The target is a histidine kinase/HSP90-like ATPase domain-containing protein from the Telluria group.

Target sequence: MKDRETDLIIQLASNLVNAIRKLEPQFESAFYRFFVEDYQLESCSSYTVPGDVFIVSALDQDEFFVSMNDICLELMQEMEKSPGLLLITVHKNFDYKIEFEYENMNKWNISLLDGGIGIPTE

Starting nanobody, numbered sequentially along the chain: QVQLVESGGGLVQAGGSLRLSCAASGIIFSTYDMAWYRQDPGKQRALVARIYSGGVTSYDDSVKGRFTISRDNAKNTVHLQMNSLKPEDTAVYYCNALRASLNEDYWGQGTQVTVSS

In silico complex, binder last:
Amino acid sequence: MKDRETDLIIQLASNLVNAIRKLEPQFESAFYRFFVEDYQLESCSSYTVPGDVFIVSALDQDEFFVSMNDICLELMQEMEKSPGLLLITVHKNFDYKIEFEYENMNKWNISLLDGGIGIPTE
Amino acid sequence: QVQLVESGGGLVQAGGSLRLSCAASGIIFSTYDMAWYRQDPGKQRALVARIYSGGVTSYDDSVKGRFTISRDNAKNTVHLQMNSLKPEDTAVYYCNALRASLNEDYWGQGTQVTVSS
Repeated sequence: MKDRETDLIIQLASNLVNAIRKLEPQFESAFYRFFVEDYQLESCSSYTVPGDVFIVSALDQDEFFVSMNDICLELMQEMEKSPGLLLITVHKNFDYKIEFEYENMNKWNISLLDGGIGIPTE
Repeated sequence: QVQLVESGGGLVQAGGSLRLSCAASGIIFSTYDMAWYRQDPGKQRALVARIYSGGVTSYDDSVKGRFTISRDNAKNTVHLQMNSLKPEDTAVYYCNALRASLNEDYWGQGTQVTVSS
């Protein structure tokens, strides 16, 4: 992994932790799903507390989403093999994980609709 | 001095088209994410479409397939092509320039779009 790629991943994880801590200091885990295809993007974010899950409001948190999406777009440009889908998971102790998907763009859906549980699936 | 100047608004019948334009000065245009917002009376501004500095776009679900955002970095302009207009598209439309990493957020004066049934 290139130094720039590592820097961008750390920025994503840090921005996610910091933004979610402002919304909910007692969060357990937080998630950011970013998808881009044909020069259009979609993104979604959620976080958990004991016994519950919350979807981050794109209406109330637009600067967070724009900042994350800018970094995600740059990261995908820096990668030698550019995925169309990524998922960032962070925990309250600052442990983080980033996952990339190159083939199945339906992975890791974050939704409370249609029986969804609000955390990444598959 | 940063200026964002919208044009192209007006009155149009339902099903018609309009093209909004926004001319930017006083910024390094290619480094900003550009957007169109709308504001209904008594409500908060709402995002309609955004075009990121690299050209990737994002749309509100209500306008997908009908509106197209584009940018011309050589002319420092961003455009919103509005097709298949509906009465509910009636609003004041604002041009926005955002560079979130620098906390720089600029707005135009707005242009009225009115769609009659």

All structures here are computer models, and every binding outcome is predicted from them, not measured.

The binder's Ala100, in CDR3, rests against Ser67 on a target helix. Would binding be better or worse after Ala100→Phe? Much worse, the prediction says. No reliable pose emerges, perhaps because the ring needs more room than the helix allows. The starting nanobody remains the working design, which changes only when a variant beats it.

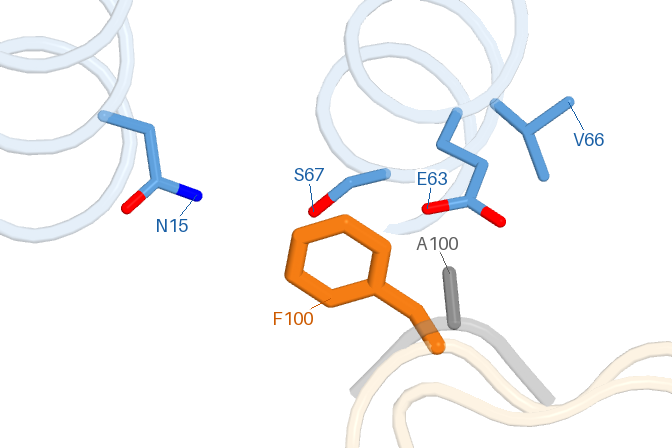
Ala100→Phe laid onto the earlier pose near Glu63, Val66 and Ser67, with the old side chain gray, the new one orange and target residues blue. Dashes in these pictures mark polar contacts in a single prediction; the text goes by what most predictions agree on, which may be fewer bonds.

Gly55, in the binder's CDR2, grazes the target's Tyr39. Can the Gly55→Met variant out-bind the working design? No, it is predicted to fall far short. Its placement is uncertain, and the loop may need glycine's backbone freedom here.

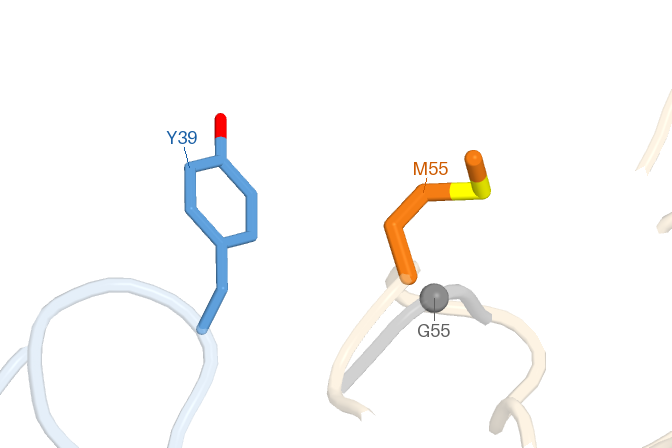
Gly55→Met beside the target's Tyr39.

Next in CDR2, Val56 packs against the target's Tyr39, Gln40, Leu41 and Leu73. How does Val56→Tyr alter recognition? Predicted recognition improves, and Tyr56 joins the working design. The ring keeps Tyr39 and Leu73, gives up Gln40 and Leu41, reaches Val36 and hydrogen-bonds to Gln77. Covering this hydrophobic patch while reaching a polar partner probably outweighs the packing lost at the binder's Tyr52 and Ala100.

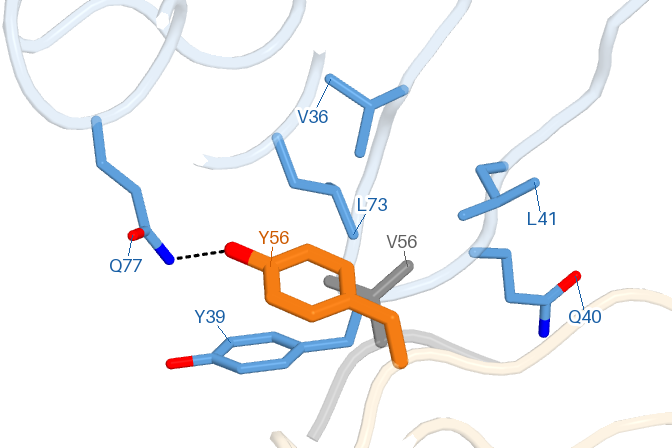
Val56→Tyr among the target's Val36, Tyr39, Leu41, Leu73 and Gln77.

In CDR3, Asn103 brushes the target's Glu63, and Asp105 lies near the similarly charged Asp62. Would binding be better or worse after Asn103→Gly with Asp105→Asn? Better, as modelled, and both replacements are kept. Gly103 makes no lasting contact, Asn105 lightly touches both acids, and the binder's Asp33 and Ala100 settle against the target's Val66 and Ser67, respectively. Relief of charge repulsion is plausible, though neither replacement can be credited alone.

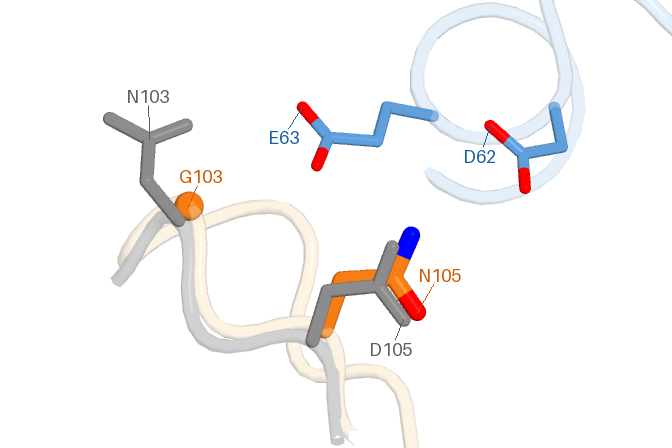
Asn103→Gly and Asp105→Asn near the target's Asp62 and Glu63.

Leu98, also in CDR3, lies against the target's Glu63 and Val66. Can the Leu98→Pro variant outdo the working design? No, it trails badly in the prediction and has no dependable pose. Proline shortens the side chain and constrains the backbone, and either could unsettle the loop.

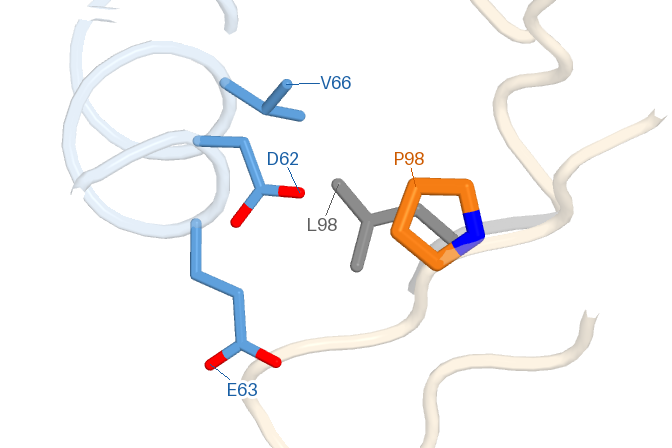
Leu98→Pro laid onto the earlier pose by the target's Asp62, Glu63 and Val66.

How does Leu98→Ala, at the same contact with Glu63 and Val66, alter recognition? Predicted recognition worsens. Ala98 has no steady hold on the target, suggesting that a methyl group cannot reach the helix. A new hydrogen bond from the binder's Gln44 to the target's Asp60, and renewed packing by the binder's Tyr52, apparently do not compensate.

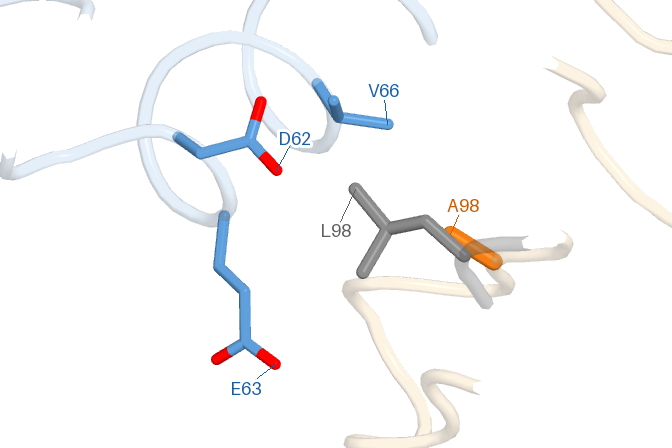
Leu98→Ala facing the target's Asp62, Glu63 and Val66.

The binder's Gly103 has no regular partner on the target. Would binding be better or worse after Gly103→Tyr? Far worse, by prediction, with no convincing pose. The contacts do not explain this, although a large ring might disturb the shape of CDR3.

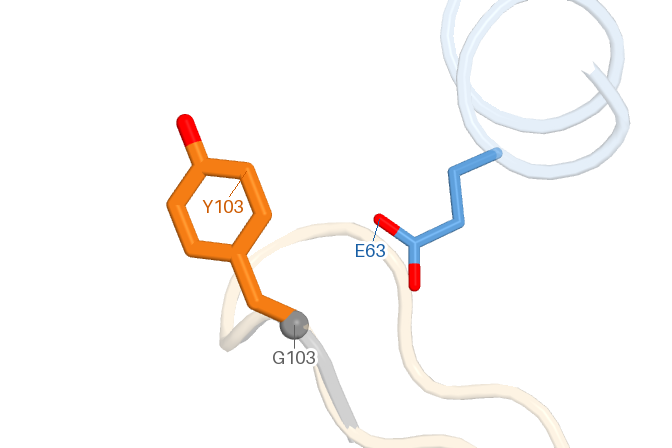
Gly103→Tyr laid onto the earlier pose near the target's Glu63.

Gly54, in CDR2, likewise makes no steady contact. Can the Gly54→His variant out-bind the working design? Yes, it is predicted to, and His54 is carried forward. It hydrogen-bonds to the target's Asp70, so a donor facing this acidic helix may be the benefit. Other contacts rearrange: the binder's Tyr56 gains the target's Leu41, while the binder's Tyr37 trades its hydrogen bond to Asp62 for packing against the target's Leu59.

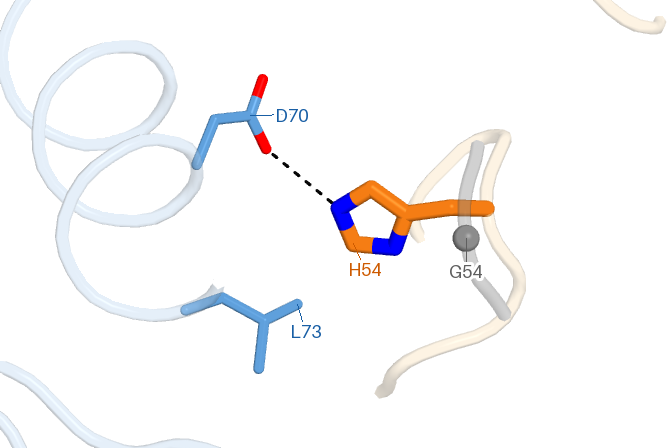
Gly54→His beside the target's Asp70 and Leu73.

The binder's Tyr56 now covers the target's Val36, Tyr39, Leu41 and Leu73, and its Ser58 also touches Leu41. How does Tyr56→Ser with Ser58→Thr alter recognition? It deteriorates sharply in the model, and no trustworthy pose is found. Serine probably leaves the hydrophobic patch uncovered, but threonine may share the blame.

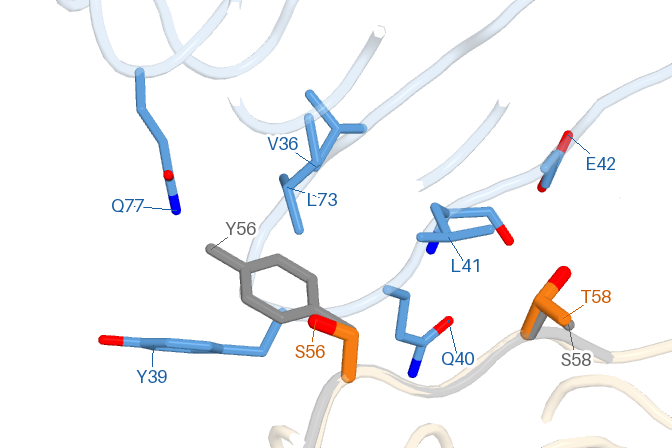
Tyr56→Ser and Ser58→Thr laid onto the earlier pose near the target's Val36, Tyr39, Leu41 and Leu73.

Asp33, in CDR1, just reaches the target's Val66, while Leu98 packs against Asp62, Glu63 and Val66. Would binding be better or worse after Asp33→Gly with Leu98→Phe? Much worse is the prediction, and the binder cannot be placed with confidence. A rigid ring may fit the helix poorly, or glycine may loosen CDR1.

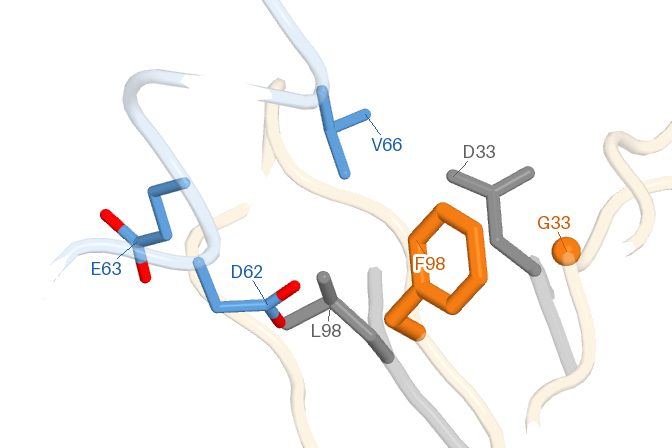
Asp33→Gly and Leu98→Phe opposite the target's Asp62, Glu63 and Val66.

The binder's Tyr56 still covers the hydrophobic patch, with Ser58 against the target's Leu41. Can a variant with Tyr56→His and Ser58→Val beat the working design? No, it is predicted to lag far behind, without a settled pose. The smaller, more polar histidine may cover the patch poorly, though valine's effect cannot be separated.

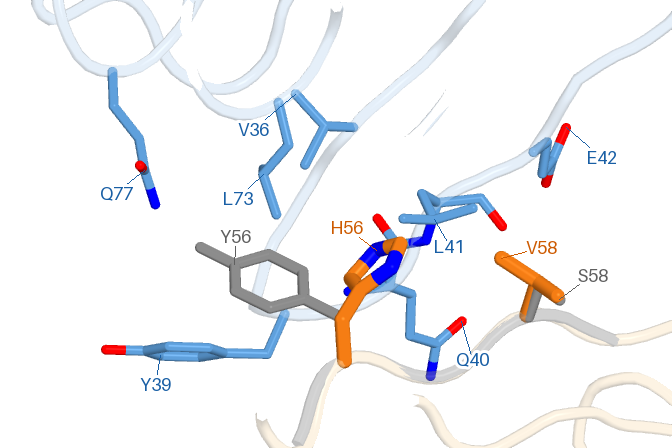
Tyr56→His and Ser58→Val laid onto the earlier pose near the target's Val36, Tyr39, Leu41 and Leu73.

Glu104, in CDR3, skims the target's Glu63. How does the charge reversal Glu104→Arg alter recognition? Predicted recognition becomes far worse. The binder shifts position, and Arg104 finds no stable partner. A positive charge might seem suited to this acidic surface, but no salt bridge results, and the contacts leave the shift unexplained.

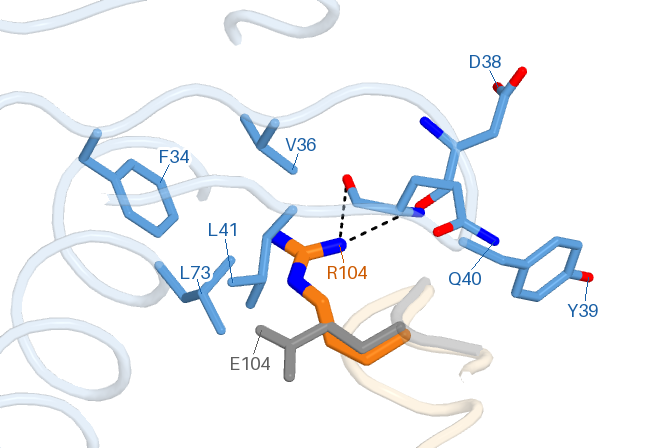
Glu104→Arg with the old binder laid onto the new pose, showing the target's Phe34, Val36, Asp38, Tyr39 and Leu41.

The binder's Ala100 now touches the target's Glu63, while Tyr56 lies across the hydrophobic patch. Would binding be better or worse after Tyr56→Asp with Ala100→Lys? Far worse, as computed, with no credible pose. Aspartate brings charge to a nonpolar surface and lysine may crowd the helix, so either could be responsible.

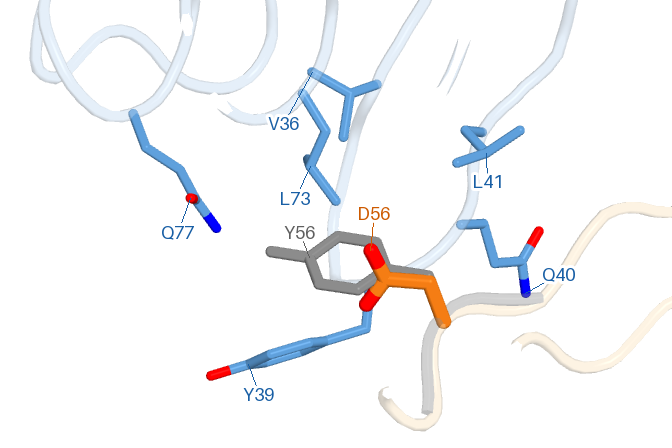
Tyr56→Asp laid onto the earlier pose among the target's Val36, Tyr39, Leu41 and Leu73.

Tyr52, in CDR2, packs against the target's Leu41 and Val66 and hydrogen-bonds to Asn69, while Ser58 also meets Leu41. Can the variant with Tyr52→Asp and Ser58→Tyr out-bind the working design? No, its predicted binding is far poorer and its pose unresolved. Losing a ring that bridges strand and helix could be costly, but the replacement at 58 may matter too.

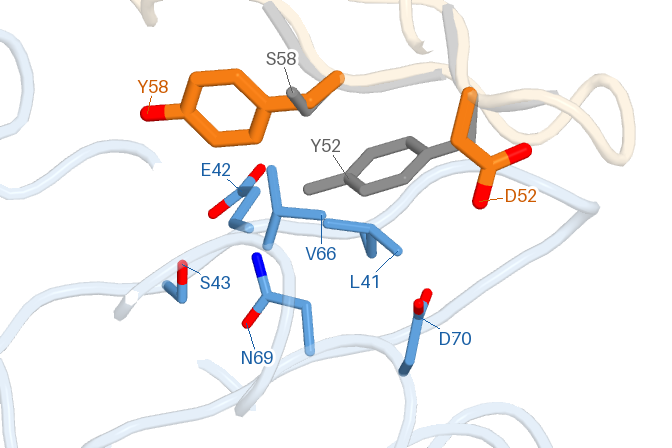
Tyr52→Asp and Ser58→Tyr laid onto the earlier pose near the target's Leu41, Val66, Asn69 and Asp70.

How does Ser58→Tyr alone, at that contact with the target's Leu41, alter recognition? Modelled recognition worsens greatly. Tyr58 still touches Leu41, but the binder's Tyr56 loses that residue and its Trp107 loses the target's Leu59. Tyrosine may be too long to sit here without displacing other contacts. The previous variant therefore cannot establish the cost of Tyr52→Asp.

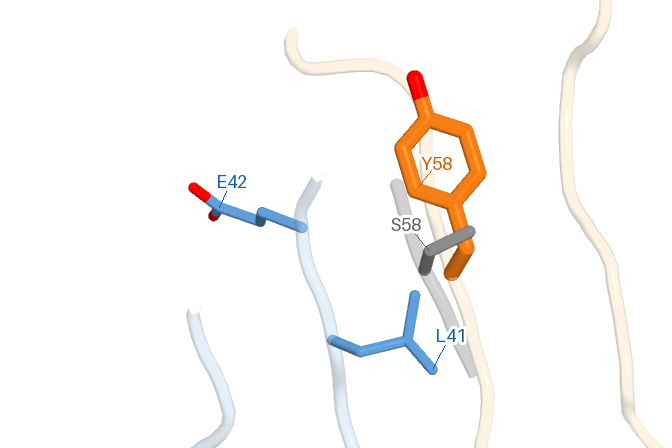
Ser58→Tyr beside the target's Leu41 and Glu42.

The binder's Ser58 rests on the target's Leu41, and its Leu98 on Asp62, Glu63 and Val66. Would binding be better or worse after Ser58→His with Leu98→Met? Better, the model predicts, and both enter the working design. His58 packs against Leu41 and hydrogen-bonds to its backbone, while Met98 retains Glu63 and Val66. The framework's Tyr37 and Gln44 gain hydrogen bonds to the target's Asp62 and Asp60, respectively, although His54 loses its bond to Asp70. A compact polar ring and a flexible nonpolar chain may each help, but their contributions are not separated.

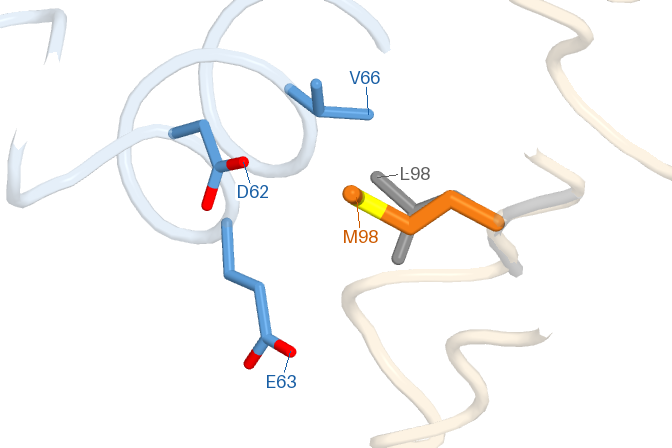
Leu98→Met near the target's Asp62, Glu63 and Val66, with the old binder laid onto the new pose.

The binder's Asp33 now packs against the target's Val66, close to the like charge of Asp70. Can the Asp33→Pro variant surpass the working design? No, it is predicted to fall short. Pro33 keeps Val66 and removes the repulsion, and the binder's His54 gains a hydrogen bond to the target's Gln77, but Gln44 loses its bond to Asp60. That loss, or strain in CDR1, may outweigh the gains.

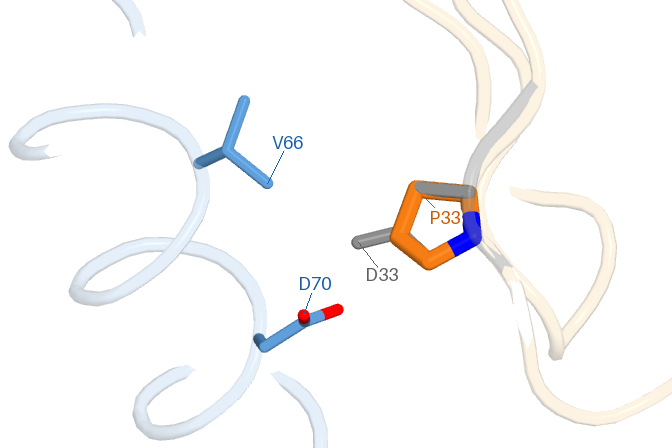
Asp33→Pro near the target's Val66 and Asp70.

The binder's Tyr56 lies against the target's Val36, Tyr39 and Leu73. How does Tyr56→Asp on its own alter recognition? Predicted recognition drops steeply, and no reliable pose remains. This replacement is damaging even without Lys100, probably because a short, charged side chain cannot cover the hydrophobic patch.

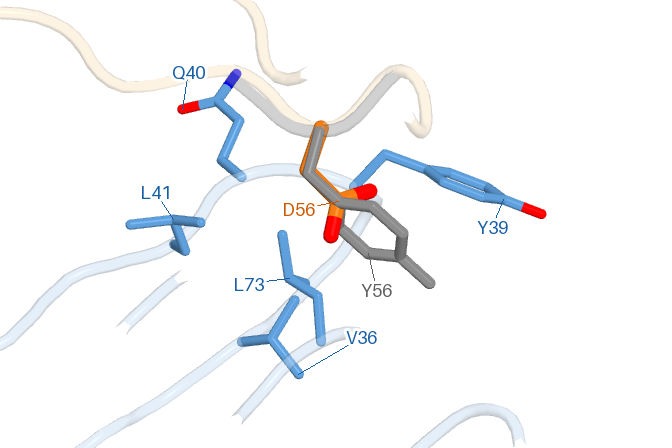
Tyr56→Asp laid onto the earlier pose among the target's Val36, Tyr39, Leu41 and Leu73.

The best design overall carries Gly54→His, Val56→Tyr, Ser58→His, Leu98→Met, Asn103→Gly and Asp105→Asn. It is predicted to bind far better than the starting nanobody, with a confidently modelled interface.

Final sequence: QVQLVESGGGLVQAGGSLRLSCAASGIIFSTYDMAWYRQDPGKQRALVARIYSHGYTHYDDSVKGRFTISRDNAKNTVHLQMNSLKPEDTAVYYCNAMRASLGENYWGQGTQVTVSS

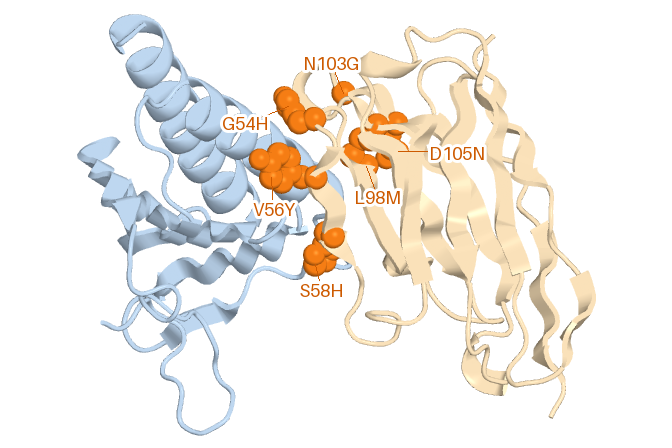
The final complex, with the target pale blue, the binder pale orange and the side chains that differ from the start as orange spheres.

The predictions favor a binder whose CDR2 spans the target's strand edge and neighboring helix. Position 56 does best with tyrosine over the target's Val36, Tyr39 and Leu73. The binder's Tyr52 bridges the target's Leu41 and Val66 and hydrogen-bonds to Asn69, while its Thr57 pairs backbone to backbone with Tyr39 and Leu41. Histidine suits position 54, finally packed against Leu73, and position 58, at least alongside Met98.

Along the acidic helix, the models favor leucine or methionine at 98 against the target's Val66, a small alanine at 100, and Gly103 together with a neutral Asn105, which ends up hydrogen-bonded to Glu63. The framework's Tyr37, Gln44 and Lys64 add polar links to the target's Asp62, Asp60 and Glu42, respectively.

The predictions disfavor bulky replacements at 55, 100 and 103, tyrosine at 58, aspartate at 56, alanine at 98, and proline at 33 or 98. Removing a nearby like charge is no guarantee of improvement, since both Asp33→Pro and Glu104→Arg lower predicted binding.